Editing a nanobody against a cyclic phosphodiesterase-like protein

The target is a cyclic phosphodiesterase-like protein from Candidatus Woesebacteria.

Target sequence: MEKAYSLWITPNGEAKATLDSSVKDLSAKFHGPTFEPHMTLLGPIYGEIDEIVAKAGLLAKQIKPFQVSLGQIDFSTTYFQCVFVRVQTGTSLLTARSFAQKTFNDTTVFMPHISLYYGNDDIGQRKNIAKSINLPRLEFLADKIIVTPATQNPQEWEHLAEIPLGA

Starting nanobody, numbered sequentially like the target: QVQLVESGGGLVQAEGSLRLSCLVSGDVSIKLLMGWYRQAPGKQREFVARISASGTTKYADSVRGRFTISKDNSKKTLYLQMGSLQPEDTAVYYCRLVRSDDYWGQGTQVTVSS

Here is the predicted structure of the unmutated complex.
């Protein structure tokens, strides 16, 4: 199998602290893993890491730092889209996604979100977990792209490169 | 502008040790994917070692256990500690910083005599 990677936008400041706490609290209460909160800008991307990092650098030059605002808590049906907070779509975010798709010849649908909990819970339990979450209104400045391994084990999601936007 | 300058190469007897340094200058973070490559006479450039932004390392099978890659973010310097050197390690060693403009140093010669 060819190795895969993801491009992340990560929260910072108070937004990161709040999201970290939410992930930890949900993991303790509902027995899912802990992991670094992130929004996947694009992934999985298959290929050689050196080439992917180089292309991510070209992509990052095209994107100015931009504001990210979080929306409602929601849930879905897969392990990695289980319970999450939606990222509000704006021109800057959609433009960044469009540049990423062009850079890597991607045509997949974009559903921007930051996961809070991963699991195989049934829909009823996912709904209950989602209802238990009360996040304040969160926002942060997206200022870099993180390249990570796109594996099934969150403990492997190290930062391979941290690439400043607009640089 | 960004420049990578290798140093620390030289002539060493088999089983000896050397430490290579790669100083990165210019307006660039080294929280990027960085590595060492080498090219022996008549051969193509080959991978030696790589270190990620978070510090995770990878080595070519031929050097695992003998070489250690590391970096010092405050000094913007990449290192390669080479131990148990063999004549087959003789090569020009290049440091690399992977970015949109993929940067390479000019190389430093390592010669291991039997």
């Amino acid at each position: 199998m060819e190795k895969a990677y993801s491009l992340w936008i990560t929260p910072n400041g108070e937004a990161k602290a709040t999201l970290d706490s939410s992930v930890k609290d949900l993991s303790a209460k509902f027995h899912g893993p802990t992991f670094e909160p992130h929004m996947t800008l694009l992934g999985p991307i298959y290929g050689e890491i050196d080439e992917i990092v180089a292309k991510a650098g070209l992509l990052a030059k095209q994107i100015k730092p931009f504001q990210v605002s979080l929306g409602q808590i929601d849930f879905s049906t897969t392990y990695f889209q289980c319970v999450f907070v939606r990222v509000q779509t704006g021109t800057s975010l959609l433009t960044a996604r469009s540049f990423a798709q062009k850079t890597f010849n991607d045509t997949t649908v974009f559903m921007p979100h930051i996961s809070l909990y991963y699991g195989n819970d049934d829909i009823g339990q996912r709904k209950n977990i989602a209802k238990s979450i009360n996040l304040p209104r969160l926002e942060f400045l997206a200022d870099k792209i993180i390249v990570t391994p796109a594996t099934q084990n969150p403990q492997e999601w190290e930062h391979l490169a941290e690439i400043p936007l607009g640089a | 502008q960004v420049q990578l300058v290798e140093s620390g190469g030289g002539l060493v007897q088999a089983e000896g040790s050397l430490r290579l340094s790669c100083l990165v200058s210019g307006d660039v973070s080294i929280k990027l994917l960085m590595g060492w490559y080498r090219q022996a006479p008549g051969k193509q450039r080959e991978f030696v070692a790589r270190i990620s932004a978070s510090g995770t390392t990878k080595y070519a099978d031929s050097v695992r256990g003998r070489f250690t890659i590391s970096k010092d973010n405050s000094k913007k310097t990449l290192y390669l500690q080479m131990g148990s050197l063999q004549p087959e390690d003789t090569a020009v060693y290049y440091c690399r910083l992977v970015r949109s403009d993929d940067y390479w140093g000019q190389g430093t010669q390592v010669t291991v005599s039997s």

Every structure and binding outcome here comes from computation, and none has been measured.

Following p.Lys31Leu, the binder is predicted to bind the target less tightly than the starting design. Lys31, in the binder's CDR1, lies against target Glu162, and the two share a backbone hydrogen bond. Leucine could make the same backbone bond, but it has no positive charge to complement the glutamate, which may be the problem. The model cannot place the edited binder reliably, so there are no new contacts to check this against. The starting sequence remains the working design.

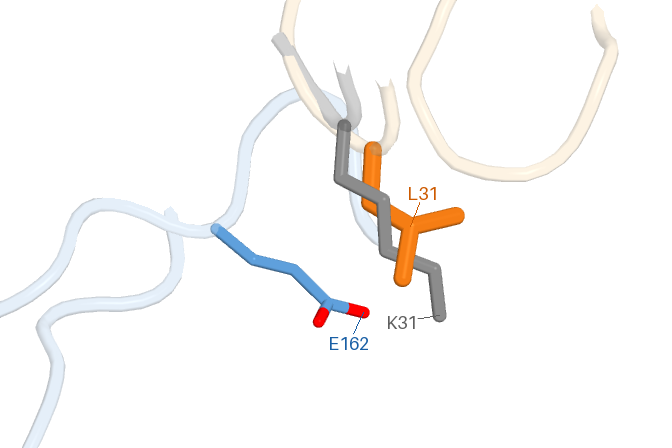
The edit p.Lys31Leu beside target Glu162, with the old side chain in gray, the new one in orange and the target's residues in blue. These views use one predicted model apiece and draw its polar contacts as dashes; the text follows the consensus of the predictions, so the two can differ.

The edit p.Asp101Asn leaves the binder's predicted hold on the target about as it was. Asp101 in CDR3 forms a salt bridge with Lys61 on a target helix, whereas the neutral asparagine finds no lasting partner. Binder Arg99 also ceases to sit near Lys61, which removes a pairing of like charges. Either the two changes offset each other or the salt bridge is worth little. The working design keeps Asp101.

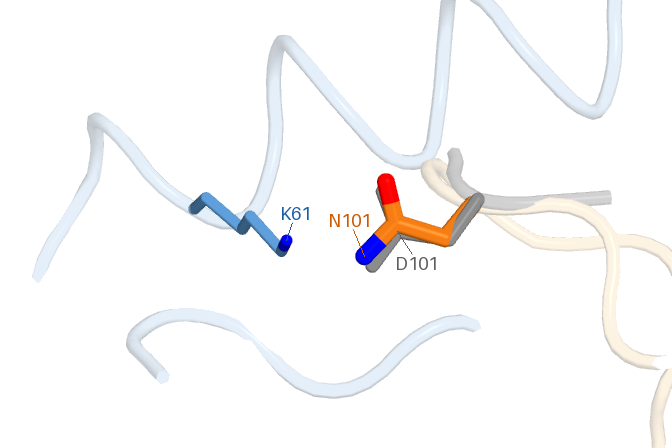
The edit p.Asp101Asn, shown with target Lys61.

With p.Ser54Gly, the binder is a weaker predicted hit than the working design. Ser54 in CDR2 hydrogen-bonds to target Glu158 and rests against target His159, bonding to that residue's backbone through both its own backbone and its side chain. Glycine removes the hydroxyl and makes the loop more flexible, and the modelled complex becomes uncertain. A small polar side chain probably helps fasten CDR2 here, and the serine stays.

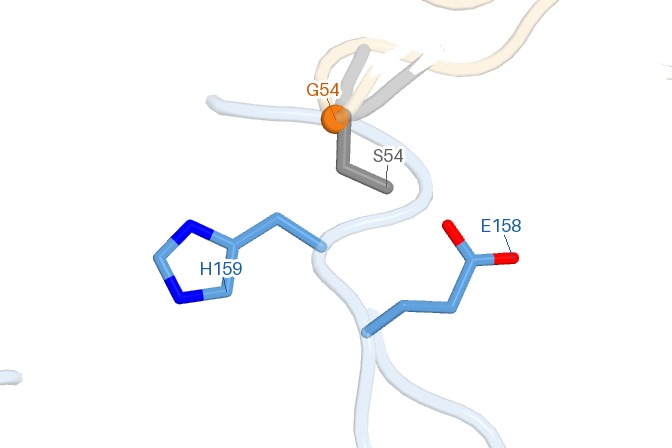
The edit p.Ser54Gly, shown with target Glu158 and His159.

The next design carries p.Ala53Gly, and its predicted binding is diminished. Binder Ala53, also in CDR2, makes a backbone hydrogen bond with Leu160 on a target strand and nestles against target Ala161. With glycine, no dependable binding arrangement emerges. Alanine's methyl group may both fill a small space and steady the backbone for pairing with the strand. The edit is dropped.

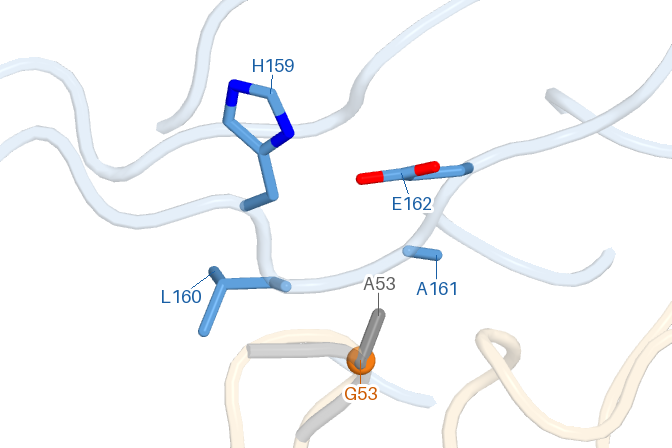
The edit p.Ala53Gly, shown with target His159, Leu160, Ala161 and Glu162.

The p.Ala53Glu variant is predicted to be a much weaker binder than the working design. Again the model finds no convincing placement. Glutamate brings bulk and negative charge to a spot where the two backbones meet, close to target Glu162, so crowding and repulsion are both plausible. Together with the glycine result, this suggests that the position wants a side chain, but a small, uncharged one. Ala53 is retained.

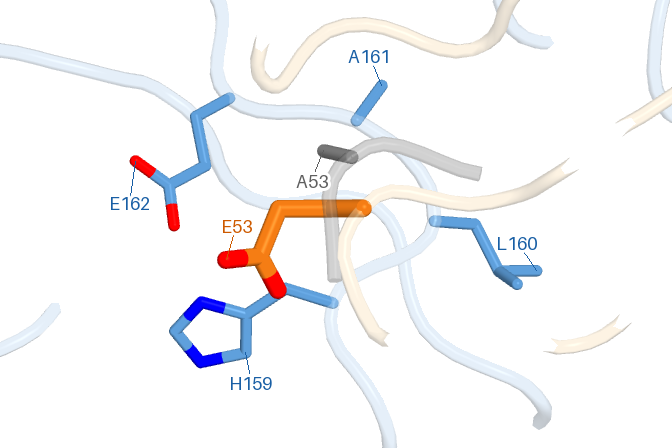
The edit p.Ala53Glu, shown with target His159, Leu160, Ala161 and Glu162.

Following p.Leu32Ala, the binder is expected to bind about as tightly as the working design. Leu32 in CDR1 only grazes the target strand from Leu160 to Ile163, and alanine just brushes Leu160. Elsewhere, binder Leu33 gains contact with target Val53 and binder Val98 with target Ala54. Binder Lys31 loses its backbone bond to target Glu162, and binder Arg99 no longer sits near target Lys61. These shifts seem to balance, and the edit is not carried forward.

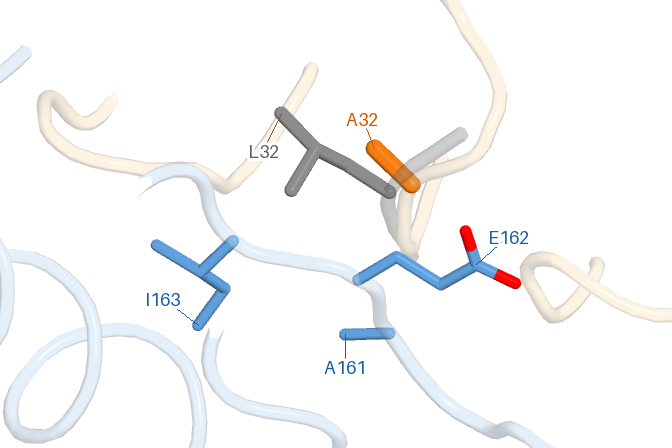
The edit p.Leu32Ala, shown with target Ala161, Glu162 and Ile163.

The edit p.Thr56Glu leaves the predicted hold on the target far looser. Thr56 in CDR2 leans on target Glu158 and hydrogen-bonds to it. Glutamate replaces a hydrogen-bond donor with a negative charge facing another negative charge, and the model can no longer settle on a complex. Repulsion on top of a lost bond is the likely explanation. The working design keeps Thr56.

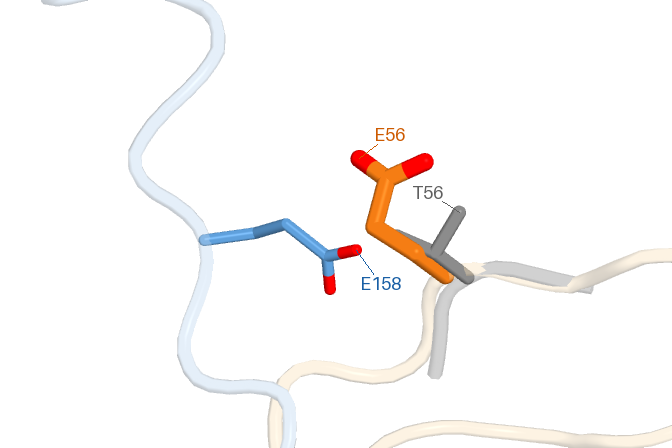
The edit p.Thr56Glu, shown with target Glu158.

With p.Arg99Tyr, the binder is a far stronger predicted hit than the working design. Arg99 in CDR3 holds a positive charge close to the positive Lys61 of the target. Tyrosine removes that conflict and lays its ring against target Gly57 and Ile163, reaching both the helix and the strand. Binder Ser54 loses its hydrogen bond to target Glu158, but the gain appears to outweigh this easily. Relief of repulsion and new nonpolar contact probably both contribute, although one edit cannot separate them. This becomes the working design.

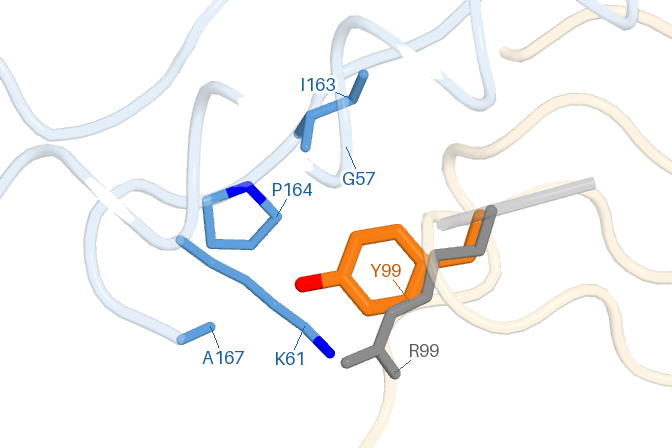
The edit p.Arg99Tyr, shown with target Gly57, Lys61, Ile163, Pro164 and Ala167.

On this new background comes p.Thr56Leu, and predicted binding is diminished. Leucine still touches target Glu158 but cannot hydrogen-bond to it as threonine does. Binder Ser54 recovers its own bond to Glu158, which does not make up the difference. Since an uncharged replacement also falls short, position 56 seems to need a hydrogen-bond donor as well as freedom from negative charge. The threonine stays.

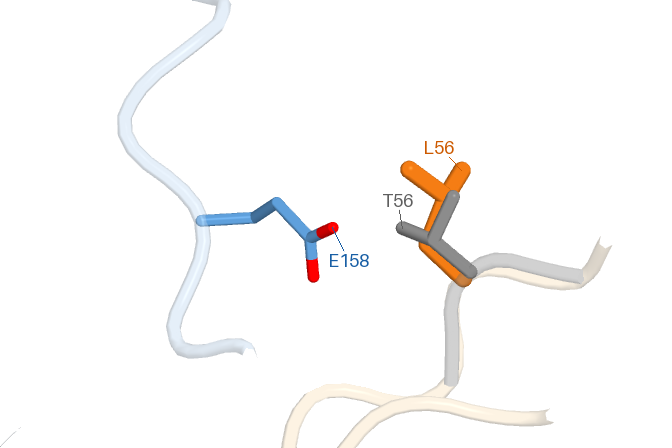
The edit p.Thr56Leu, shown with target Glu158.

The p.Val98Ile variant is about the same as the working design in predicted binding. Val98 in CDR3 sits against Asp50 and Val53 on the target helix, and isoleucine meets the same residues. Both side chains are branched and nonpolar, and the extra carbon apparently finds nothing more to cover. The working design is unchanged.

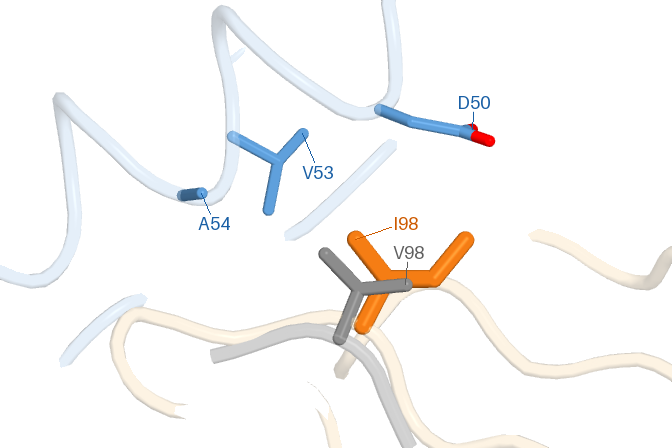
The edit p.Val98Ile, shown with target Asp50, Val53 and Ala54.

Following p.Asp101Glu, the binder is predicted to bind about as tightly as the working design. The longer side chain keeps the negative charge, yet does not maintain the salt bridge with target Lys61 or any other contact. Asparagine and glutamate have now each given up this bridge at no clear cost, which suggests that it adds little from position 101. The edit is set aside.

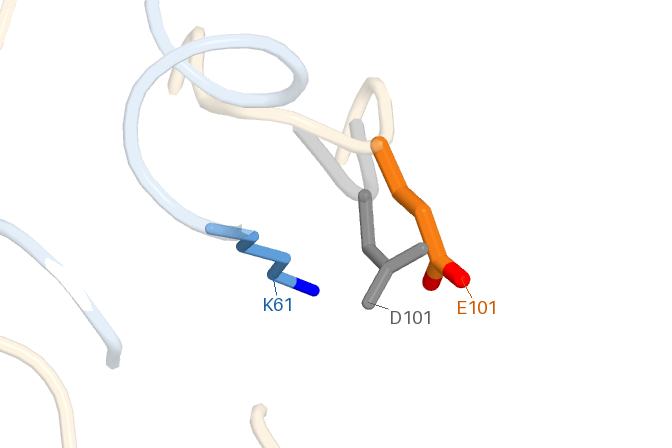
The edit p.Asp101Glu, shown with target Lys61.

The edit p.Arg50Lys leaves the modelled hold on the target essentially as it was. The binder's Arg50, in CDR2, forms a salt bridge with the target's Asp50, while lysine only skims target Ile49 and Asp50. Binder Arg96 also pairs with that aspartate, which may make the bridge from position 50 dispensable. The working design keeps its arginine.

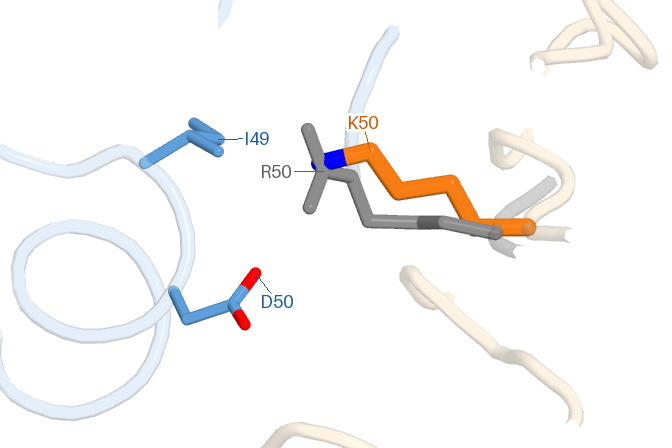
The edit p.Arg50Lys, shown with target Ile49 and Asp50.

With p.Ala53Gly, now made alongside Tyr99, the binder is a weaker predicted hit than the working design. Here binder Ala53 makes backbone hydrogen bonds with target His159 and Leu160 and fits against His159 and Ala161. Glycine keeps only the bond to Leu160. Contacts appear elsewhere, from binder Leu33 to target Val53, binder Ser54 to target Glu158 and binder Val98 to target Ala54, but they do not compensate. This supports the idea that the methyl group helps seat CDR2 on the target, and Ala53 stays.

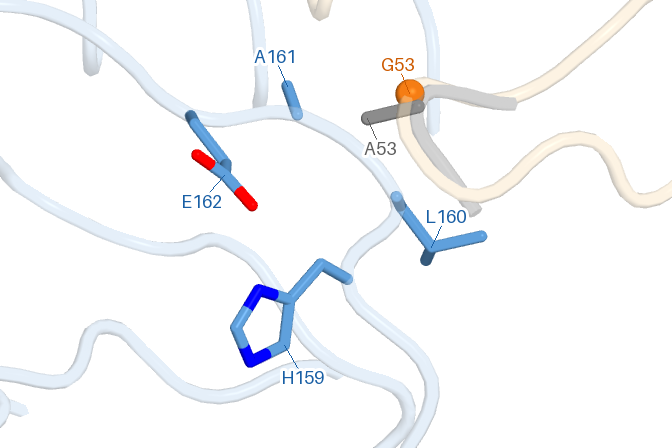
The edit p.Ala53Gly in the Tyr99 background, shown with target His159, Leu160, Ala161 and Glu162.

The next design carries p.Asp102Ile, and its predicted binding is enhanced. Neither aspartate nor isoleucine at this CDR3 position makes a persistent contact with the target. Binder Val98 gains contact with target Ala54, while binder Tyr99 loses contact with target Gly57. The contacts do not explain the improvement, though an indirect effect on the loop's shape is possible. The working design now carries both Tyr99 and Ile102.

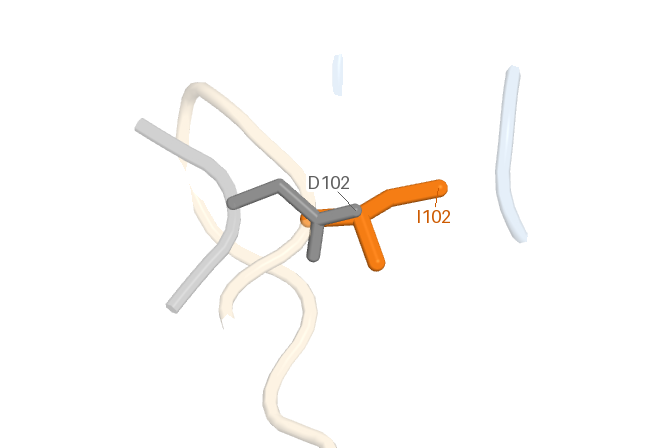
The edit p.Asp102Ile, with no target residue near enough to be drawn.

The p.Val98Ile variant of this updated binder shows no clear difference from the working design in predicted binding. Valine now touches target Asp50, Val53 and Ala54, and so does isoleucine. The same result in two backgrounds suggests that this patch of helix accepts either residue equally. Val98 is kept.

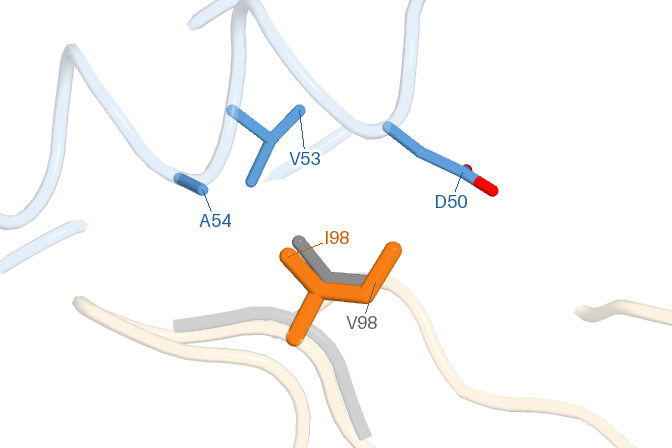
The edit p.Val98Ile in the Tyr99 and Ile102 background, shown with target Asp50, Val53 and Ala54.

Following p.Ser100Leu, the binder is predicted to bind less tightly than the working design. Ser100 in CDR3 lies against target Gly57, Leu58 and Lys61 and hydrogen-bonds to the lysine. Leucine touches the same residues but cannot make that bond. Binder Leu33 gains a backbone bond with target Leu160, and binder Ala53 reaches target Glu162, without rescuing the design. The lysine's charged tip probably needs a polar partner here, and the edit is dropped.

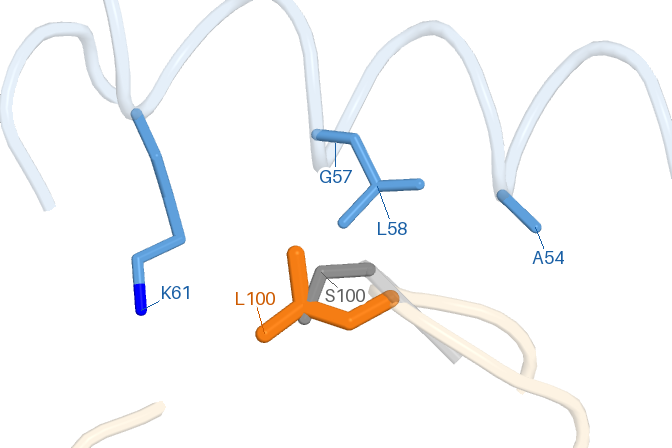
The edit p.Ser100Leu, shown with target Ala54, Gly57, Leu58 and Lys61.

The edit p.Ser100Asp leaves the predicted hold on the target tighter. Aspartate preserves serine's contacts with target Gly57, Leu58 and Lys61, and turns the hydrogen bond to Lys61 into a salt bridge. The order at this position, aspartate over serine over leucine, follows how well each complements a positive charge. This bridge may matter more than the one from position 101 because its residue is already seated against the helix. The edit joins the working design.

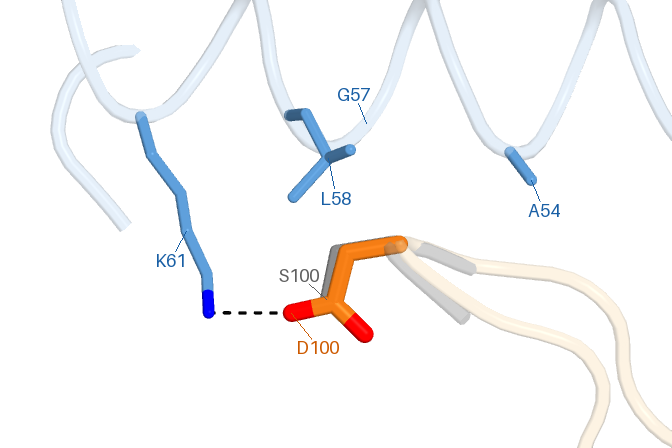
The edit p.Ser100Asp, shown with target Ala54, Gly57, Leu58 and Lys61.

The best design overall combines p.Arg99Tyr, p.Ser100Asp and p.Asp102Ile, all in CDR3. It is predicted to bind far better than the starting nanobody, and its interface is modelled with confidence.

Final sequence: QVQLVESGGGLVQAEGSLRLSCLVSGDVSIKLLMGWYRQAPGKQREFVARISASGTTKYADSVRGRFTISKDNSKKTLYLQMGSLQPEDTAVYYCRLVYDDIYWGQGTQVTVSS

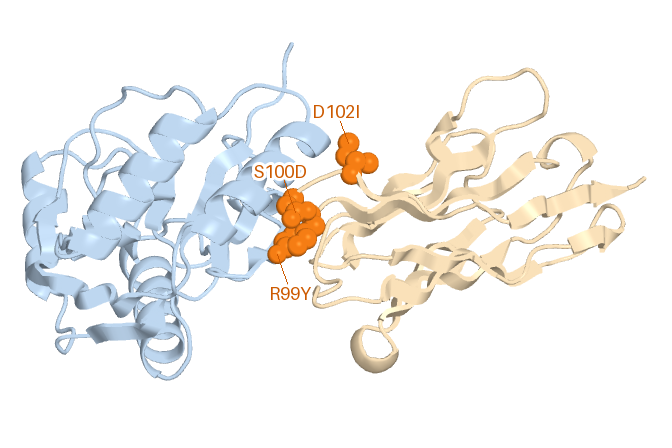
The whole final complex, with the target in pale blue, the binder in pale orange and the side chains that differ from the start as orange spheres.

The predictions favor a binder that grips two neighboring parts of this target. Along the loop and strand from target Glu158 to Glu162, they favor backbone pairing supported by small side chains: alanine at binder position 53 and hydroxyl groups at 54 and 56. Binder Ser52, left untested, also bonds to Glu158, and lysine is preferred to leucine at position 31, beside Glu162. Avoid glycine at 53 or 54, leucine at 56 and, above all, glutamate at 53 or 56.

On the target helix, the predictions favor valine or isoleucine at binder position 98, an uncharged aromatic ring at 99 against target Lys61 and Ile163, and a short acidic side chain at 100 to pair with Lys61. Avoid a positive charge at 99 and a nonpolar residue such as leucine at 100. Binder Arg96, also untested, keeps a salt bridge to target Asp50, while positions 32, 50 and 101 tolerate the replacements tried. Isoleucine is favored over aspartate at 102, although it has no steady contact with the target.